The target is a PEP-CTERM protein-sorting domain-containing protein from Planctomycetales.

Target sequence: MRIATTFLVMLCLVTTAAAESVTIKNASFEAPAQDPGGWTNDLPDWDGPPAAGDAFIEYIDGFVSESVNHIGIQNGQEVSQNLGVSLQANSVYTLTVGVGNRNDSFTPTDGSQASTFGLYAGGDAGDGGTLLAESTVDAGPLGASTFADFSLVYETTDALEAGDLFVSLRTTGGGRAHYDNIRLEVVPEPTSLTLIGIAGLGLMSLRRRRTK

Starting binder sequence: SKDFADMSEEEQLERILRIKYMMKEEADEDGLDLQVSGIDFWKDKDGKRRRKIKFRVRDKDTGKVYDFEYETDDDEDDEDFVEDLFEEVLEKIK

Predicted complex (target, then binder):
């Protein structure tokens, strides 16, 4: 047991150390810089809604996941980025986003607020992209004026969807969704030996509990 | 257990991958193909830690596909959570 536990810890450290960050430009929305209380419809490095101003990079004091700014996206709108890279085979992608519950006089009270974020190949959700993975989260259960991290996972094989990888941030229900601190990691799938080591420790623990 | 938001990015990724691989091993033992699509952790307005997993399994023997979404308190360790989760999966499939 001690030897197997040490082996699993080392395998997890090696697997995590193989992680690579996929570059996402302006991932915390710090450009353009805003003074406190400021906002803009200028979305550097992100493709946003038409010039109707349906997405905002904003500085709301105390309402942020990373640094000072976040993005607000009106219901029914999408903000996306072409990441300029193709999918890697036999890998695990993990997309993590901050989602906020603004809950002030400009945002509906604690109602359903559907934040849908995802990965697409060859385009975004609104422009012919192929859906790889998406998650919809409701910000309403969060504490007022807080952000929490939400993640999705997408596994690849040697049969890859074609085209560039896109990240998509949408508001698919309720009021305005708020996003910050967008991160994408990719890890090569562990070898069969590595998986057996990790699963062996988990199976021993799970099987003991199941045999009550 | 540590709040997910207080974990480093490496710790967050390690936790997500560990849960995914524990689920993968359980699915393999039971003849299921697994696809995990969402793993979420947050603190609700009362300060309670929450955990949710969205995933799909395909029974290799029958070809049937089942979609699951499970949300629980994030106060039990991940191994217990995966154990309880798969008890329900197997009950629904079989």
């Amino acid at each position: 047991m001690r030897i197997a536990t040490t082996f699993l810890v080392m395998l997890c450290l090696v697997t995590t150390a193989a992680a690579e960050s996929v570059t996402i430009k302006n991932a915390s929305f710090e450009a353009p810089a805003q003074d406190p209380g400021g906002w803009t419809n200028d979305l550097p490095d992100w493709d946003g809604p038409p010039a109707a101003g349906d997405a905002f990079i904003e500085y709301i004091d105390g309402f942020v996941s990373e640094s000072v700014n976040h993005i607000g996206i009106q219901n029914g709108q999408e903000v996306s980025q072409n990441l300029g890279v193709s999918l890697q085979a036999n890998s695990v992608y993990t997309l993590t986003v901050g989602v906020g519950n603004r809950n002030d006089s400009f945002t509906p009270t604690d109602g359903s607020q559907a934040s849908t974020f995802g990965l697409y190949a060859g385009g975004d959700a609104g422009d012919g992209g192929t859906l790889l993975a998406e998650s919809t989260v409701d910000a309403g259960p969060l504490g007022a004026s807080t952000f929490a991290d939400f993640s999705l996972v997408y596994e690849t094989t040697d049969a890859l969807e074609a085209g560039d990888l896109f990240v998509s941030l949408r508001t698919t229900g309720g009021g305005r969704a708020h996003y910050d601190n967008i991160r994408l990691e990719v890890v090569p799938e562990p070898t069969s030996l590595t998986l057996i080591g990790i699963a062996g420790l988990g199976l021993m623990s799970l099987r003991r509990r199941r045999t009550k | 257990s540590k709040d997910f938001a207080d974990m480093s990015e490496e710790e967050q990724l390690e936790r997500i991958l560990r849960i995914k691989y524990m689920m993968k091993e359980e699915a393999d033992e039971d003849g299921l193909d697994l696809q995990v699509s969402g793993i979420d952790f947050w603190k609700d307005k009362d300060g309670k830690r929450r955990r949710k997993i969205k995933f799909r399994v395909r029974d290799k023997d029958t070809g049937k596909v089942y979609d699951f979404e499970y949300e629980t308190d994030d106060d039990e360790d991940d191994e217990d959570f995966v154990e309880d989760l798969f008890e329900e999966v197997l009950e629904k499939i079989k």

All structures and binding changes here come from a computer model's assessment of predicted interfaces, not from measurement.

What does proline do in place of Glu26, a residue of the binder's first helix with no steady target contact? Predicted binding is about the same. Pro26 rests against the target's Arg2 and hydrogen-bonds to it through its own backbone, with no evident gain. The starting design remains the parent, the best so far, on which the next mutation is made.

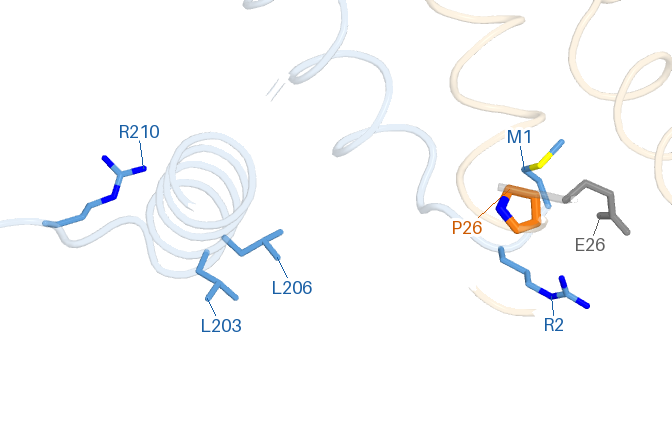
Proline in place of Glu26 near the target's Arg2, Leu206 and Arg210, with the old side chain gray, the new one orange and target residues blue. Throughout, dashed lines are the polar contacts of just the one model drawn; a bond that most other predictions lack is treated as absent in the text.

How does the binder fare with tyrosine in place of Glu87, which sits in its second helix and has no lasting hold on the target? The prediction is essentially unchanged. Tyr87 finds no steady partner either, and the parent stays.

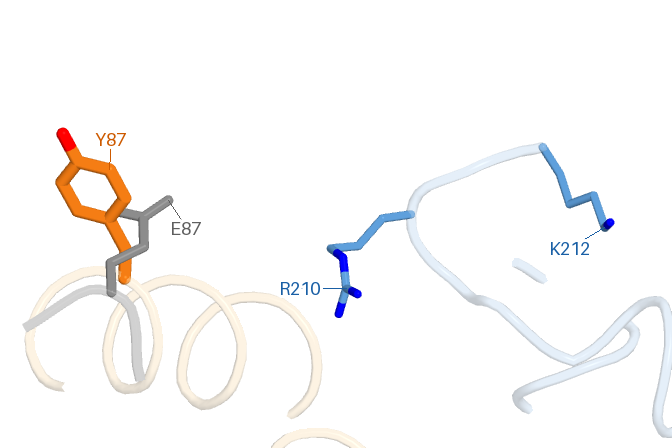
Tyrosine in place of Glu87, with the target's Arg210 and Lys212.

What about histidine in place of Glu25, a first-helix residue without a steady target contact? This design comes out ahead in the prediction and becomes the parent. His25 only grazes the target's Leu8, too little to explain the gain, though removing a negative charge near hydrophobic residues may help.

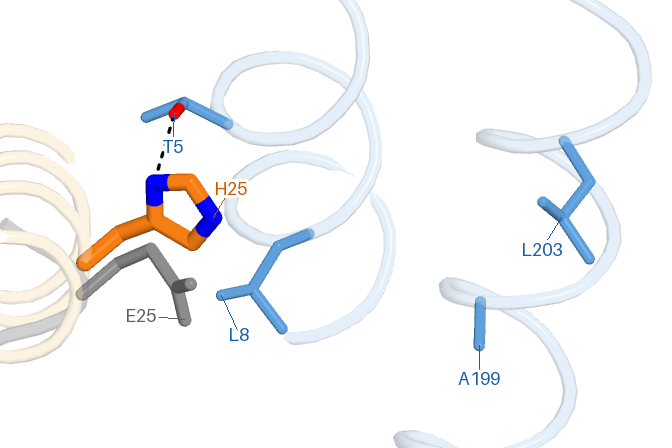
Histidine in place of Glu25, with the target's Thr5, Leu8, Ala199 and Leu203.

What happens with tryptophan in place of the binder's Glu87, still without a partner? The mutation is predicted to diminish binding and is set aside. Trp87 makes no steady contact, while the binder's loop residue Lys45 lets go of the target's Gly140 and Pro141. The contacts do not show how the two are linked.

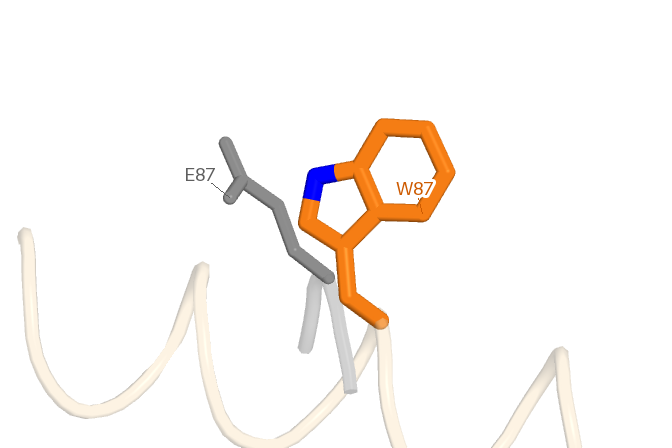
Tryptophan in place of Glu87, with no target residue close enough to draw.

What follows from tyrosine in place of Lys20, a first-helix residue that lies against the target's Val92, Val153 and Glu155 and forms a salt bridge with that glutamate? Predicted binding is much weaker, so the parent stands. The model cannot place this binder reliably. Losing the salt bridge may matter here, since nothing else is mutated that could compensate.

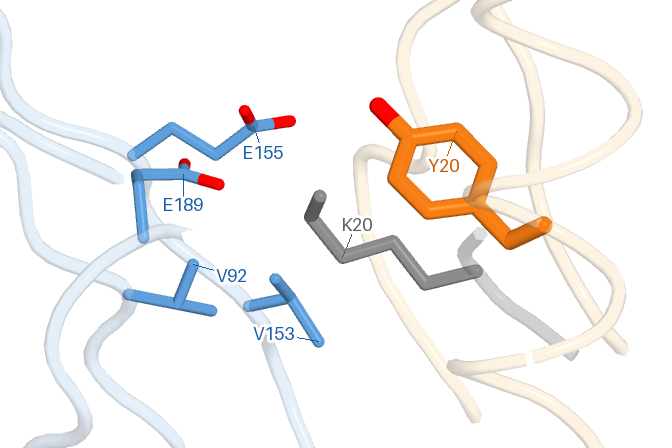
Tyrosine in place of Lys20, laid onto the earlier design's pose, with the target's Val92, Val153, Glu155 and Glu189.

How does the binder respond to aspartate in place of Glu26 together with valine in place of Phe41? In the parent, Glu26 forms a salt bridge with the target's Arg2, and Phe41, in the first strand, brushes the target's Asp149. The pair is computed to be strongly unfavorable and is dropped. No dependable binding arrangement emerges. Aspartate has a shorter reach and valine fills less space, but neither can be singled out.

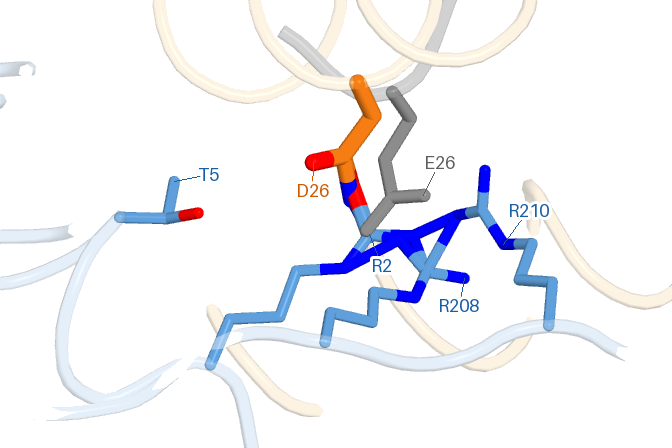
Aspartate in place of Glu26, with the target's Arg2, Thr5, Arg208 and Arg210.

What does phenylalanine do in place of Leu34, a first-strand residue in faint contact with the target's Glu155? The design underperforms in silico and is not kept. Phe34 has no steady partner, the binder's Lys45 loses the target's Gly140 and Pro141, and the binder's Lys54 loses its hydrogen bond to the target's Ser135. The larger ring may disturb how the strands sit.

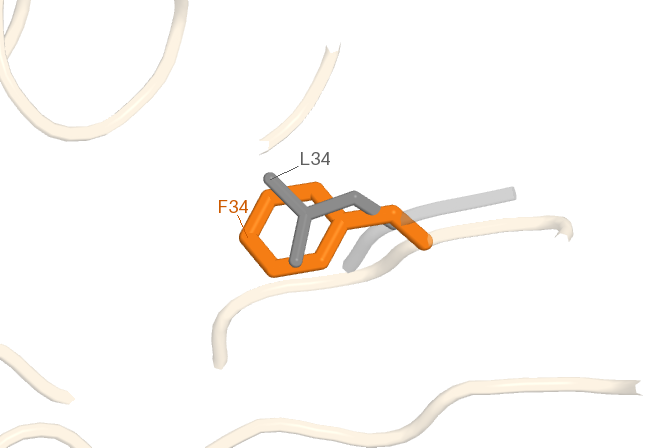
Phenylalanine in place of Leu34, with no target residue near enough to show.

What if tyrosine in place of Lys20 is combined with tryptophan in place of Glu87? The lysine pairs with the target's Glu155 and touches Val92 and Val153, whereas the binder's glutamate has no steady partner. This design comes out far behind in the prediction, leaving the parent unchanged. Its position on the target is uncertain, as with Tyr20 alone, so tryptophan offers no apparent rescue.

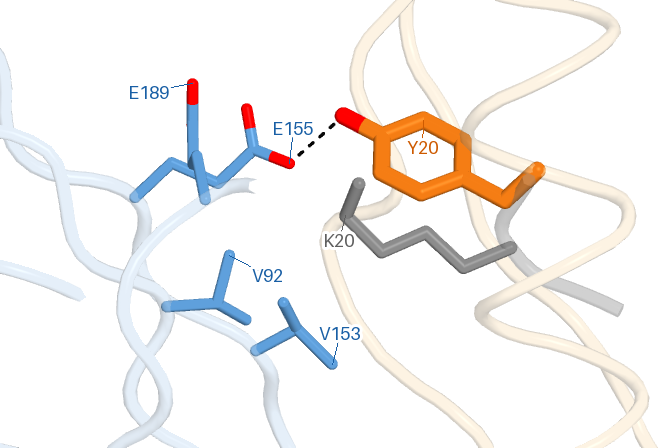
Tyrosine in place of Lys20, with the target's Val92, Val153, Glu155 and Glu189.

What about lysine in place of Gln12, a first-helix residue that only skims the target's Asp149 and Arg183? The mutation is predicted to boost binding and joins His25 in the parent. Lys12 forms a salt bridge with Asp149, which probably outweighs being near the positive Arg183. The binder's Glu9 also exchanges one like-charged target neighbor, Glu185, for another, Asp149.

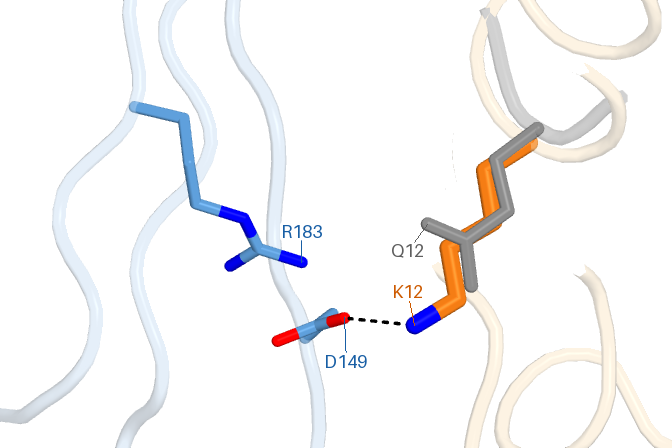
Lysine in place of Gln12, with the target's Asp149 and Arg183.

On this parent, what comes of tryptophan in place of Glu87, which still lacks a steady target contact? The design outperforms in silico, and Trp87 is carried forward. The ring lies against the target's Arg210 and Lys212, and the binder's Glu26 gains a salt bridge with Arg210. A broad aromatic face suits long, positively charged side chains, which may explain the gain. The same mutation found no partner and fell behind before Lys12 was present, so its value seems to depend on the rest of the complex.

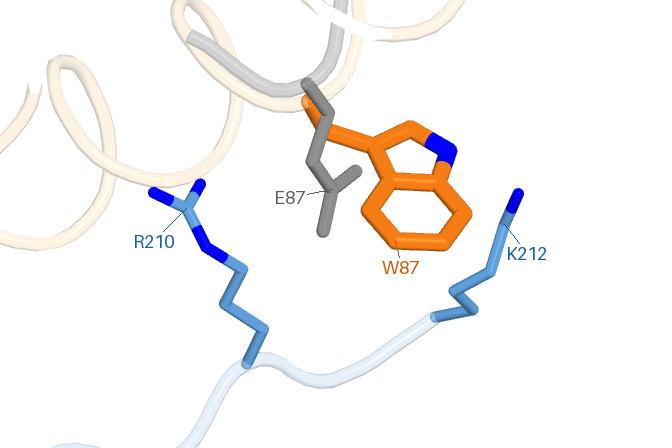
Tryptophan in place of Glu87, with the target's Arg210 and Lys212.

How does the binder fare with asparagine in place of Asp40 and lysine in place of Glu79? Asp40, in the first strand, touches the target's Phe150, and Glu79, in the second helix, touches its Thr5. Predicted binding is far weaker, and neither mutation is kept. Asn40 retains Phe150 and hydrogen-bonds to the target's Ser151 backbone, Lys79 meets the target's Leu203, and the binder's His25 reaches the target's Ala199. However, the binder's Lys54 loses hydrogen bonds to the target's Ser135 and Thr136, and its Arg18 leaves the target's Val9. These losses may contribute, but the two mutations' effects cannot be separated.

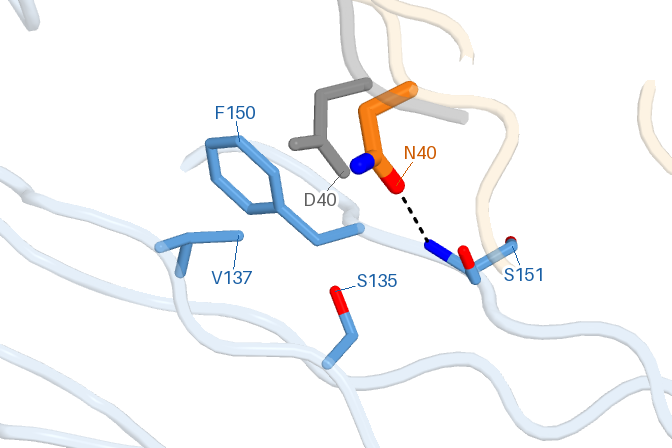
Asparagine in place of Asp40, with the target's Ser135, Val137, Phe150 and Ser151.

What happens with tyrosine in place of both Lys20 and Asp40? The binder's lysine still pairs with the target's Glu155 beside Val92 and Val153, and its aspartate rests on the target's Phe150. The combination is computed to be favorable and becomes the parent.

Tyr20 stays against both valines and hydrogen-bonds to Glu155, while the binder's Lys24 takes over the salt bridge. Tyr40 lies on the target's Val137 and Phe150 and hydrogen-bonds to its Ser135 and Thr136 backbone. The backbones of the binder's Val36 and Ser37 gain hydrogen bonds to the target's Val153 and Ser135, respectively. In exchange, the binder's Arg18, Tyr21 and Lys45 give up contacts with the target's Val9, Glu189 and Pro141, in that order. Tyrosine's ring and hydroxyl plausibly suit these partly hydrophobic, partly polar patches. Tyr40 may offset Tyr20's earlier penalty, but it is never tested alone and the parent has also changed, so the credit goes to the pair.

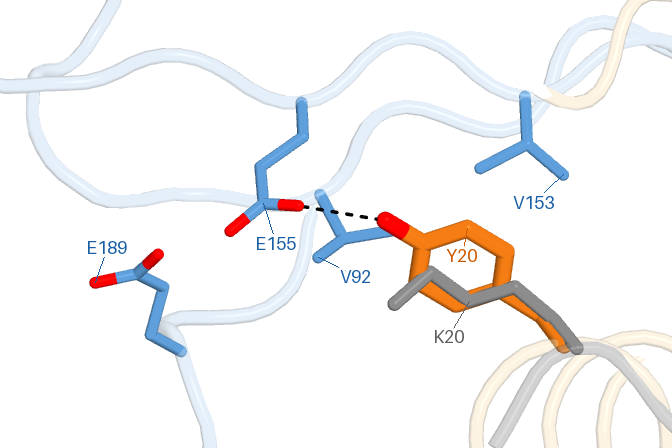
Tyrosine in place of Lys20, with the target's Val92, Val153, Glu155 and Glu189.

What does isoleucine do in place of Val36, the first-strand residue whose backbone bonds to that of the target's Val153? The design underperforms badly in silico and is discarded. The binder shifts, and Ile36 has no steady contact. The binder's Ser37, Tyr40 and Lys43 also lose hydrogen bonds to the target's Ser135, Thr136 and Gly143, respectively. Isoleucine offers the same backbone groups as valine, so its extra bulk may be what upsets the strand pairing.

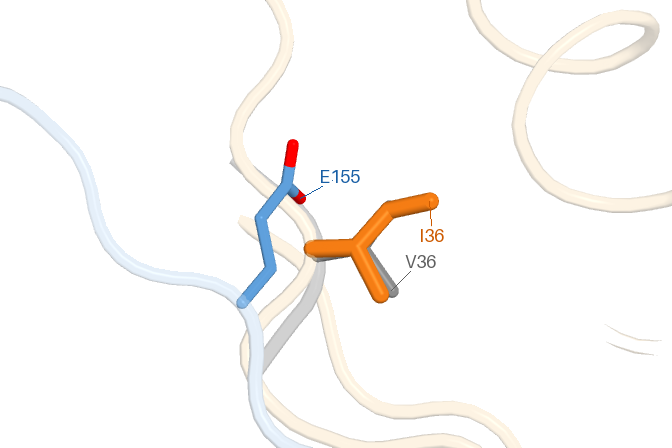
Isoleucine in place of Val36, with the old binder laid onto the new pose and the target's Glu155 drawn.

What about methionine in place of Phe86, a second-helix residue with no steady target contact? Predicted binding holds about level, and the parent stays. Met86 likewise finds no partner, so the target probably senses little of this hydrophobic exchange.

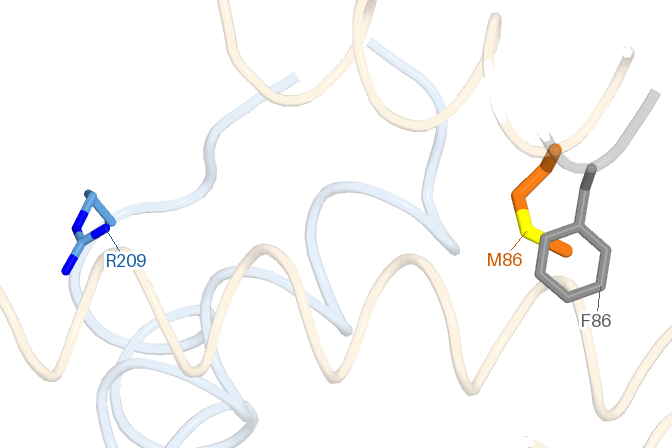
Methionine in place of Phe86, with the target's Arg209.

How does the binder respond to tyrosine in place of His25, which now rests on the target's Ala199? The design ties, roughly, in the prediction, so histidine is retained. Tyr25 keeps Ala199 and also reaches the target's Leu203. Either ring seems acceptable, and the added contact brings no clear benefit.

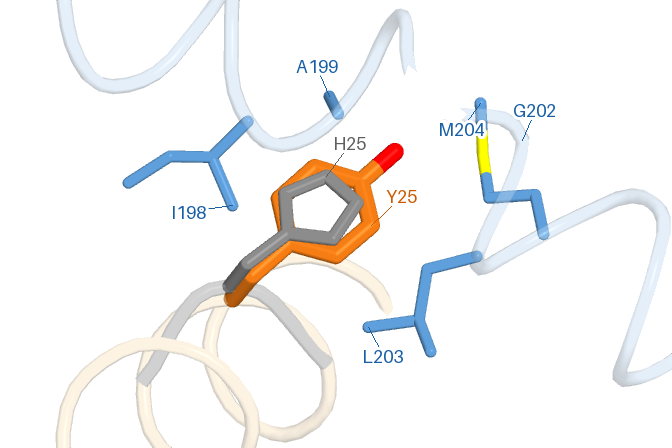
Tyrosine in place of His25, with the target's Ile198, Ala199, Gly202, Leu203 and Met204.

What comes of glutamate in place of Asp84, a second-helix residue without a steady partner? The mutation is computed to be about neutral and is not adopted. Glu84 keeps the charge and remains unengaged. Elsewhere, the binder's Glu14 and Glu79 touch the target's Leu13 and Thr5, and its Asp80 pairs with the target's Arg2, without a net gain.

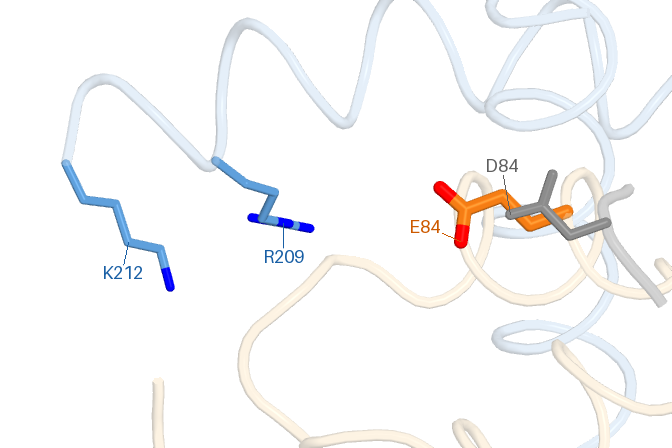
Glutamate in place of Asp84, with the target's Arg209 and Lys212.

What follows from serine in place of Lys54, a second-strand residue that hydrogen-bonds to the backbone of the target's Thr136? Predicted binding is weaker, and lysine stays. Ser54 makes no steady contact, probably because it is too short, and the backbone bond between the binder's Val36 and the target's Val153 disappears too.

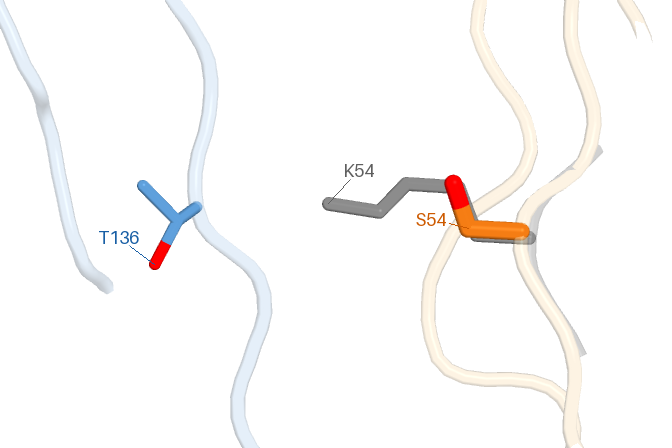
Serine in place of Lys54, with the target's Thr136.

The best design overall carries Lys12, Tyr20, His25, Tyr40 and Trp87. It comes out far ahead of the start in the prediction, with a confidently modelled interface.

Final binder sequence: SKDFADMSEEEKLERILRIYYMMKHEADEDGLDLQVSGIYFWKDKDGKRRRKIKFRVRDKDTGKVYDFEYETDDDEDDEDFVEDLFWEVLEKIK

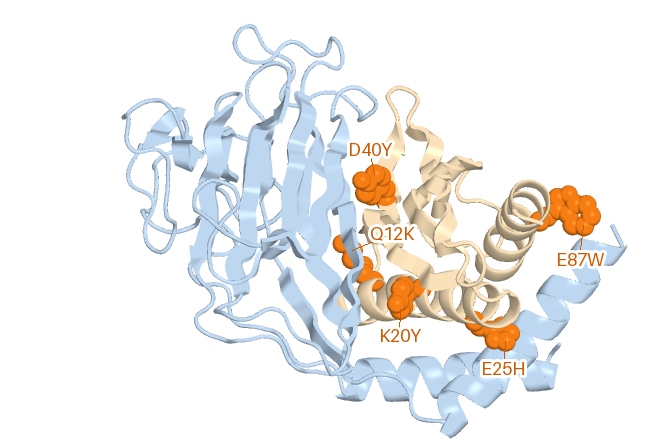
The final complex, with the target pale blue, the binder pale orange and side chains that differ from the start as orange spheres.

The predictions favor a binder that pairs its first strand with a target strand, backbone to backbone: Val36, Ile39 and Phe41 bond to the target's Val153, Ser151 and Asp149. Around this pairing, they prefer valine at binder position 36, a long hydrogen-bond donor at 54 for the target's Thr136, and tyrosine at 40 over the target's Val137 and Phe150, tested only alongside Tyr20.

In the binder's first helix, they favor a positive charge at 12 for the target's Asp149 and a ring at 25 near its Ala199. The target's Glu155 seems to want a lysine partner, either Lys20 or, when tyrosine occupies that position, Lys24. In the second helix, tryptophan at 87 is favored when it can reach the target's Arg210.

The predictions discourage extra bulk at binder positions 34 and 36, serine at 54, Tyr20 without supporting mutations, and the pairs Asp26 with Val41 and Asn40 with Lys79. Conservative exchanges at the unengaged positions 84 and 86 offer little predicted gain.